Changes to a minibinder against a PIN domain protein

The surface covered by this binder was a mostly helical face of a PIN domain-containing protein from the Terrabacteria group. It included an arginine-rich stretch of helix, a tyrosine and a group of acidic side chains. All structures were computed, and every binding outcome is a prediction from a modelled interface, not a measurement.

Target sequence: MIRYILDTDHVSLFQREHPLVMQQVNATDPQTMAVTIITLEEQVYGRLNRIRRATSAESLVSAYAKLRDTFDFFSRINLLSFPQEAGDCYAELVRQRIRVGTQDLKIAAIALCVKGIVVTRNQRDFCKVPGLELADWTVEELQR

Starting binder, 65 residues: MSDYEEVVAVARYYFEKAKRTGDEDYWDAFLEALMELNRRFGAPFPVDVVTDEDAEAFLRRLESQ

Folding the sequences together gives this model.
């Protein structure tokens, strides 16, 4: 079952091989980890931006290679959709005026639906979402 | 310095690095910081931030808040 949902910041850190994030990911059953389609959306936006920005054949080749790498990454990890239940949860969080940015609120809504732990550096904002469990894999764990 | 101001400073840092070096990986990091500002603080999404001029104008607005 999915237990850990990596926020966009952790996905980026993992892709850049941050040592503590890599250590935690390597120690965790991959079947229990997921990312959301919200993170996919954000990374694809960056890849499309780089394509728009490219001014040479070399930079254009590089930009499309990064887009392909992004597709490959998300094809090899559990990717959570944004279903109607998450949409309803998101709308309720908006009605409650939870002061968290809309993309993070969508991630929170997905996590609540699957009863997952959001793994994020931004615990200060995510803690505002009622009932959401959080972790931060950029810091050392306390002794268990 | 507030958490917002810290992320704006990170965005500025990576933009200046991208300009100096021409290394587009720093531009990617810059955009990631802008998207973090949208995610965490509701700052405007950087929908049309493509050129260095776009980026400077966008950063100046963020820095004036």
């Amino acid at each position: 079952m999915i237990r850990y949902i990596l926020d966009t910041d952790h996905v980026s850190l993992f892709q850049r091989e941050h040592p503590l994030v890599m250590q935690q990911v390597n120690a965790t059953d991959p079947q229990t980890m997921a990312v959301t389609i919200i993170t996919l959306e954000e990374q694809v936006y960056g890849r499309l931006n780089r394509i728009r920005r490219a001014t040479s054949a070399e930079s254009l080749v590089s930009a499309y290679a990064k887009l392909r790498d992004t597709f490959d990454f998300f094809s090899r990890i559990n990717l959570l959709s944004f279903p109607q239940e998450a949409g309803d949860c998101y709308a309720e969080l908006v009605r409650q005026r939870i002061r968290v940015g809309t993309q993070d609120l969508k991630i929170a809504a997905i996590a609540l639906c699957v009863k997952g732990i959001v793994v994020t550096r931004n615990q200060r904002d995510f803690c505002k979402v009622p009932g959401l469990e959080l972790a931060d894999w950029t810091v050392e764990e306390l002794q268990r | 310095m507030s958490d917002y101001e810290e992320v704006v400073a990170v965005a500025r840092y990576y933009f200046e690095k991208a300009k100096r070096t021409g290394d587009e990986d720093y531009w990617d990091a810059f955009l990631e910081a802008l998207m973090e500002l949208n995610r965490r603080f509701g700052a405007p999404f950087p929908v049309d931030v493509v050129t260095d001029e776009d980026a400077e104008a966008f950063l100046r607005r963020l820095e004036s808040q």

The starting binder met the target mainly through its second helix and the following loop, with further salt bridges from its first and third helices. Each step applied script-chosen changes to the best design so far. Changed residues always belong to the binder.

1. L34F+D48G+V50S altered the second helix and the loop. Leu34 had no lasting target contact, Asp48 formed a salt bridge with target Arg52, and Val50 lay against target Arg52 and Arg53, with a backbone hydrogen bond to the latter. The variant was predicted to bind far less avidly than the starting design and was dropped. It could not be placed reliably on the target. Losing two loop side chains that met the arginines was a plausible cause, though a bulkier residue at 34 may also have mattered.

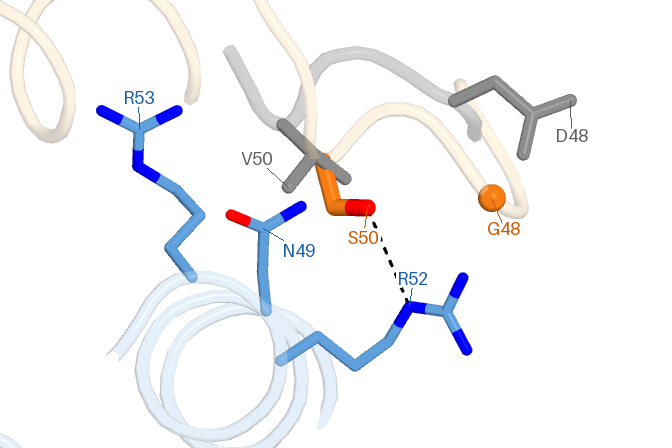
V50S and D48G near target Asn49, Arg52 and Arg53, with old side chains in gray, new ones in orange and target residues in blue. In every panel, a dashed line is a polar contact in that particular model; the text follows the consensus of the predictions, so the two can differ.

2. V47W replaced a loop valine that made backbone hydrogen bonds with target Tyr45 and Arg52. In this binder it was a neutral change for predicted binding, and it was not kept. Trp47 rested against Tyr45 and retained the bond to Arg52, but the bond to Tyr45 disappeared, as did the packing of binder Val50 against target Arg53. The gains and losses may have cancelled out.

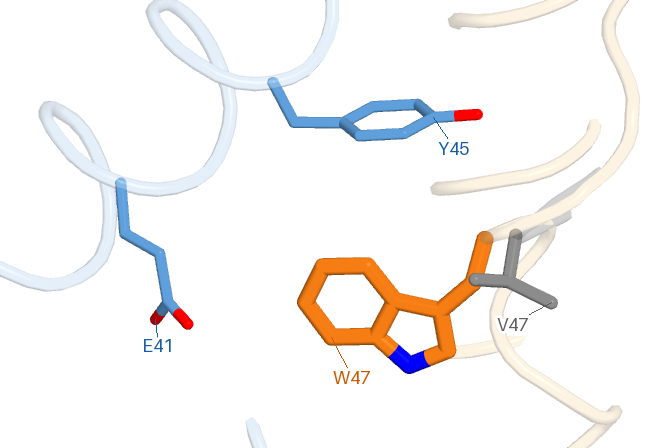
V47W beside target Glu41 and Tyr45.

3. D25T+E36R+V47K changed the same valine and two residues of the second helix: Asp25, which paired with target Lys66, and Glu36, which had no regular partner. Together they boosted predicted binding and were carried forward. Lys47 preserved the backbone bonds, while neither Thr25 nor Arg36 held a steady contact. Binder Leu31 gained contact with target Tyr45, and binder Arg39 paired with target Asp7. A more positive charge near the target's acidic residues may have helped, but no single change could be credited.

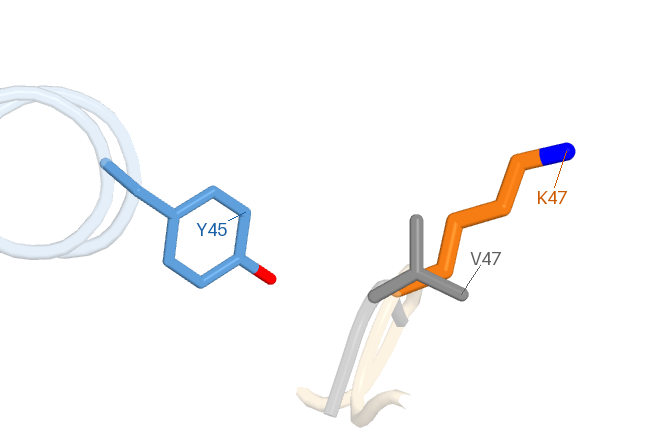
V47K beside target Tyr45.

4. F45I+T51D changed two loop residues: Phe45, which packed against target Tyr45, and Thr51, which only grazed target Arg53. With this pair, the binder was expected to bind far less avidly, so the step 3 design stayed. Ile45 hardly reached Tyr45, and Asp51 remained marginal. Binder Leu31 lost its packing with Tyr45, binder Lys47 its backbone bond to that residue, and binder Asp48 its bridge to target Arg52. The aromatic ring may have seated the whole loop, although its role was not isolated.

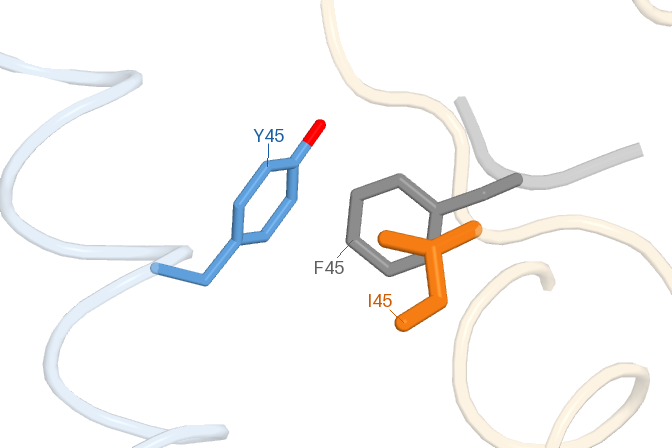
F45I beside target Tyr45.

5. D3E+A29R changed Asp3 in the first helix, which paired with target Arg124, and Ala29 in the second, which had no lasting contact. Predicted target engagement improved on the best design so far, and both changes were kept. Glu3 maintained the salt bridge, perhaps more comfortably with its longer reach. Arg29 sat close to target Arg16, a normally unfavorable meeting of like charges, so the contacts did not readily explain the gain.

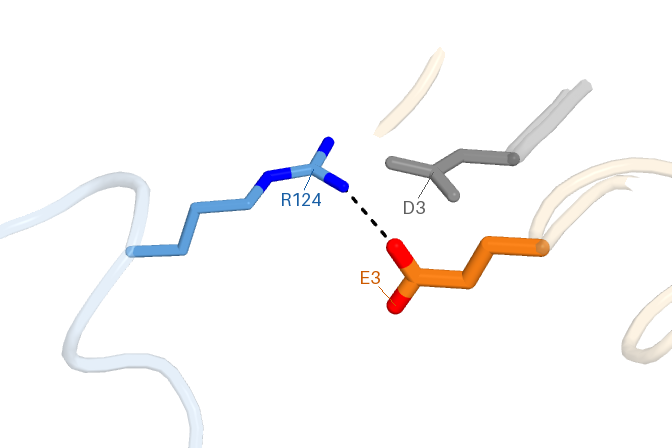
D3E beside target Arg124.

6. D28S replaced an aspartate in the second helix that lay against target Arg50 and formed a salt bridge with it. The variant was predicted to bind far less avidly than the best design so far and was discarded. Ser28 only brushed Arg50. In the binder's loop, Asp48 lost its bridge to target Arg52 and Val50 its packing against target Arg53. A short, neutral serine cannot replace a carboxylate's charge, and this ion pair probably steadied the neighboring contacts too.

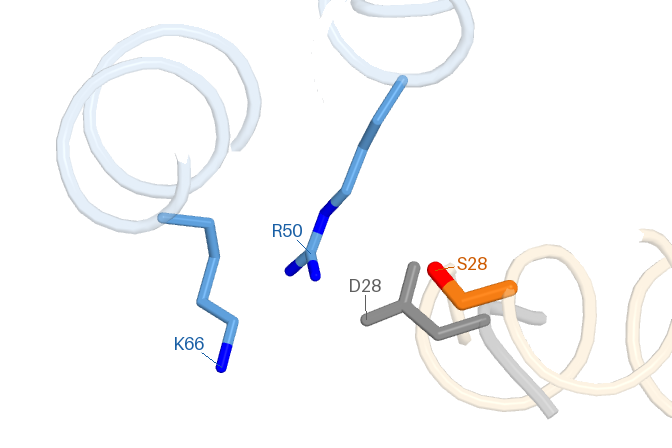
D28S near target Arg50 and Lys66.

7. V50I enlarged the loop valine that rested on target Arg52 and Arg53. Introduced here, it was neutral for modelled binding, and valine stayed. Ile50 reproduced both the packing and the backbone hydrogen bond to Arg53. Either branched side chain apparently covered the nonpolar stems of the arginines adequately.

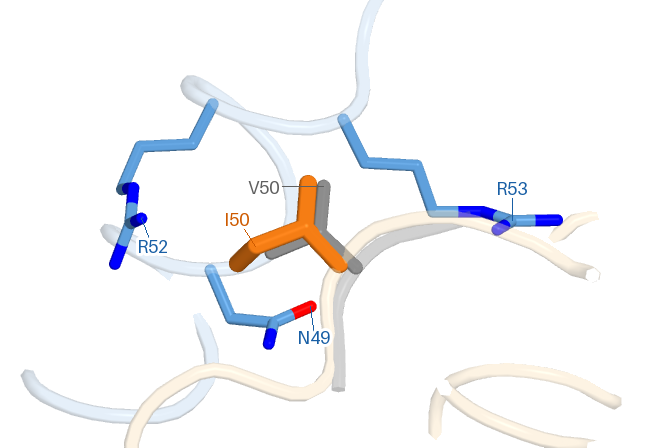
V50I near target Asn49, Arg52 and Arg53.

8. V50A shortened the same valine, which lay across target Arg52 and Arg53. It sharply reduced predicted binding and was not adopted. Ala50 still touched Arg52 and kept the backbone bond, but no longer packed against Arg53, and binder Asp48 lost its bridge to Arg52. Together with step 7, this suggested that the position needed roughly the bulk of valine to span both arginines.

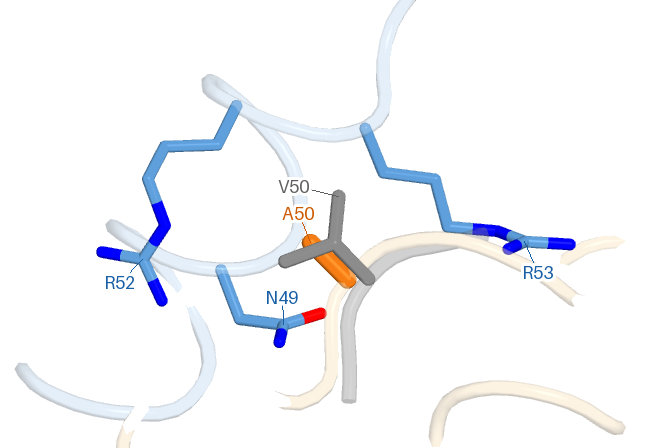
V50A near target Asn49, Arg52 and Arg53.

9. E32W replaced a glutamate in the second helix that paired with target Arg16. With it, the binder was expected to bind less avidly, and the step 5 design remained in place. Trp32 leaned on target Thr8, and binder Met35 gained contact with target Glu42. The added packing apparently did not repay the lost salt bridge on this polar part of the surface.

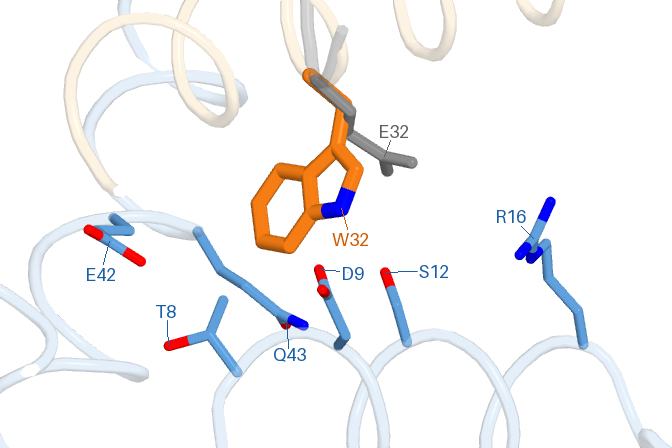
E32W among target Thr8, Asp9, Ser12, Arg16, Glu42 and Gln43.

10. M35F changed a methionine in the second helix that touched target Tyr45. Computed engagement was better than for the best design so far, and the change was carried forward. Phe35 lay against target Glu42, Tyr45 and Gly46. Binder Arg36 gained a salt bridge with target Asp9 and binder Arg39 met target Thr8, although binder Leu31 left Tyr45. Glycine leaves an open spot on a helix, which the broad, rigid ring probably covered better than methionine had.

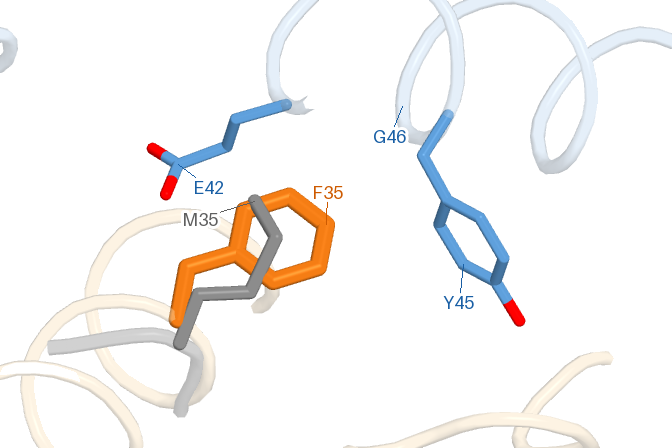
M35F beside target Glu42, Tyr45 and Gly46.

11. E24L+R39V+F45A changed three separate contact points. Glu24 paired with target Arg50 and Arg53, and Phe45 rested on target Tyr45. Arg39 bridged to target Asp9, Glu42 and Asp104 while touching Thr8 and Gln103. The variant was predicted to bind far less avidly and was dropped. No dependable bound arrangement emerged. Removing complementary charges at two sites along with an aromatic contact was the likely cause, but their shares were unknown.

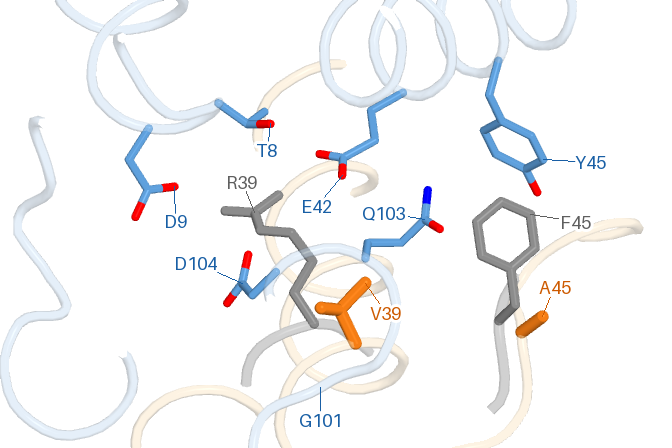
R39V and F45A near target Asp9, Glu42, Tyr45, Gln103 and Asp104.

12. D28A+F35S replaced the aspartate paired with target Arg50 and the ring covering target Glu42, Tyr45 and Gly46. The pair was a large setback for predicted binding and was not kept. The binder's position on the target became uncertain, so new contacts could not be read. Steps 6 and 10 suggested that both the lost charge and the lost ring contributed.

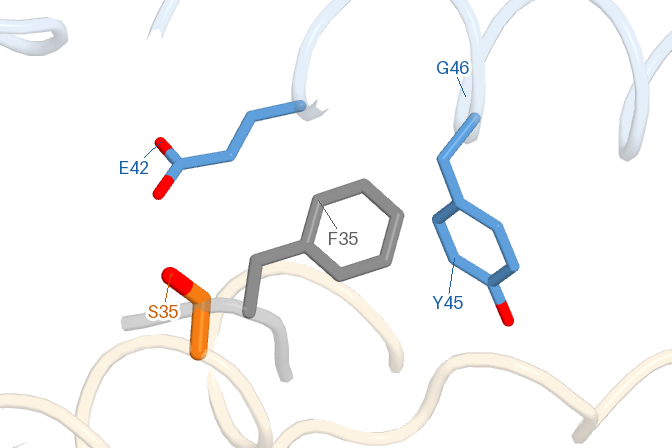
F35S beside target Glu42, Tyr45 and Gly46.

13. F45V+D52W changed the loop phenylalanine on target Tyr45 and a third-helix aspartate paired with target Arg53. The changes greatly reduced modelled binding and were discarded. Val45 touched target Gln103 instead of Tyr45, and Trp52 lay against Arg53 with no charge to offer it. Binder Asn38 gained hydrogen bonds to target Thr102 and Gln103, while binder Phe35 left target Gly46. The binder may have shifted into a poorer fit through either change.

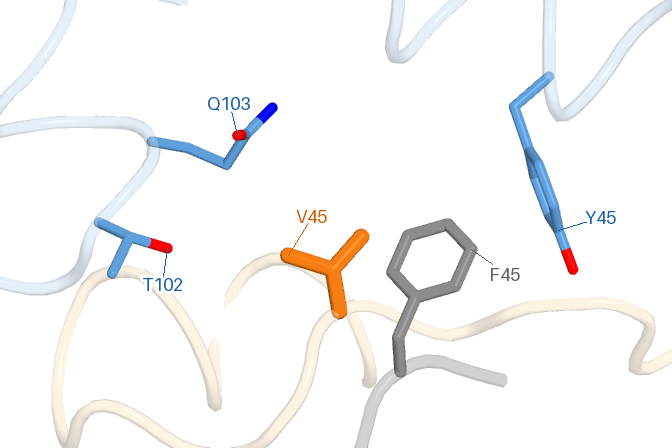
F45V near target Tyr45, Thr102 and Gln103.

14. R29A+F35M+K47V restored three starting residues. Arg29 had lain against target Arg16, Phe35 had covered target Glu42, Tyr45 and Gly46, and Lys47 had made backbone bonds with target Tyr45 and Arg52. With these reversions, the binder was expected to bind far less avidly, so they were set aside. Ala29 had no stable contact, Met35 reached only Tyr45, and Val47 merely skimmed its partners. Binder Arg36 and Arg39 both lost their bridges to target Asp9. Given step 10, removing the ring probably explained part of the decline.

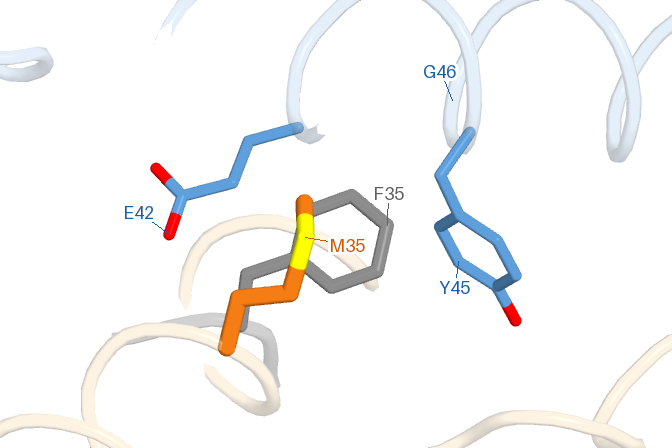
F35M beside target Glu42, Tyr45 and Gly46.

15. E3S+K47E+D52G changed Glu3 and Asp52, paired with target Arg124 and Arg53 respectively, and Lys47, with its backbone bonds to target Tyr45 and Arg52. Predicted engagement fell far below that of the best design so far, which stayed unchanged. Ser3 and Gly52 held no lasting contacts, and Glu47 scarcely met Tyr45. The lost salt bridges were a plausible cause, though glycine may also have loosened the third helix and the charge reversal may have displaced the loop.

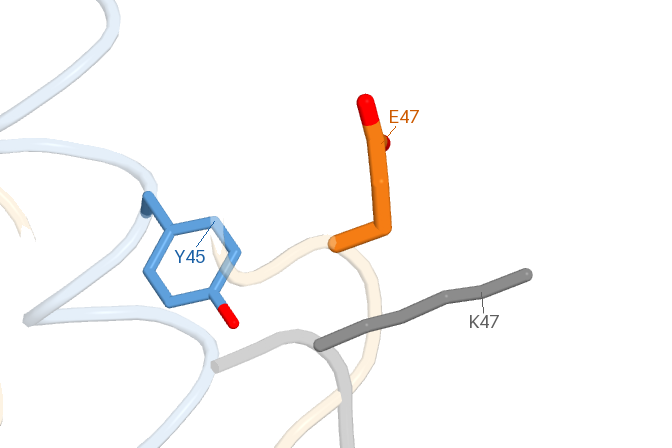
K47E beside target Tyr45.

16. W27M+D28N+K47F replaced Trp27, which hydrogen-bonded to target Asn49 and lay against target Arg53, along with Asp28, paired with target Arg50, and Lys47, backbone-bonded to target Tyr45 and Arg52. The variant was predicted to bind far less avidly and was not kept. The model gave it no trustworthy placement. Asparagine lacks aspartate's charge, which would fit step 6, but the other changes could also have contributed.

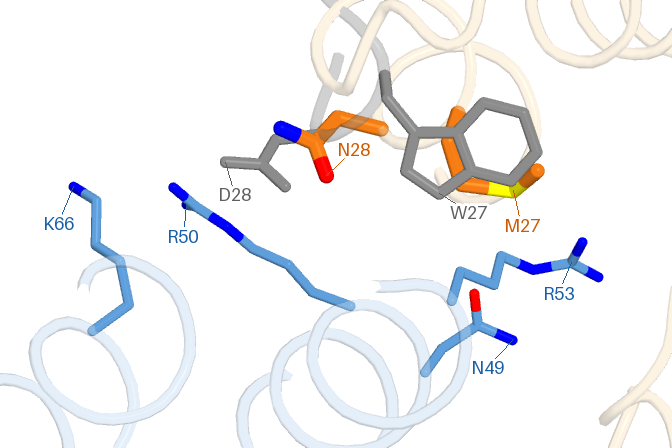
W27M and D28N near target Asn49, Arg50, Arg53 and Lys66.

The best design overall came from step 10 and carried D3E+D25T+A29R+M35F+E36R+V47K. It was predicted to bind far better than the starting design, with a confidently modelled interface.

Final binder: MSEYEEVVAVARYYFEKAKRTGDETYWDRFLEALFRLNRRFGAPFPKDVVTDEDAEAFLRRLESQ

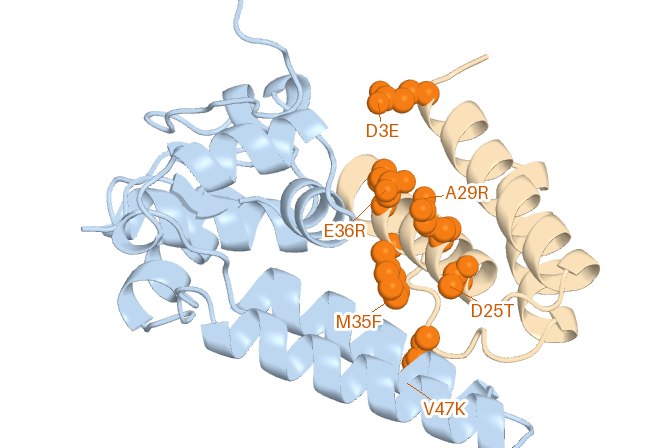
The whole final complex, with the target in pale blue, the binder in pale orange and side chains that differ from the start as orange spheres.

The predictions favored acidic binder residues facing the target's arginines. Single changes supported Asp28 against target Arg50 most strongly, followed by Glu32 against target Arg16. Binder Glu3, Glu24, Asp48 and Asp52 made similar pairs, binder Arg36 and Arg39 met the target's acidic patch, and binder Trp27 spanned target Asn49 and Arg53, but these positions were varied only in combinations.

For packing, the predictions favored phenylalanine at binder position 35, over target Glu42, Tyr45 and Gly46, and valine or isoleucine at position 50, across target Arg52 and Arg53. Position 45 probably also needed its ring against target Tyr45, though it was never changed alone. Position 47 contributed mainly backbone hydrogen bonds and tolerated tryptophan in place of valine, with lysine in the best design. The predictions argued against neutralizing the paired charges, shrinking the side chains at 35, 45 or 50, and trading a salt bridge for hydrophobic bulk.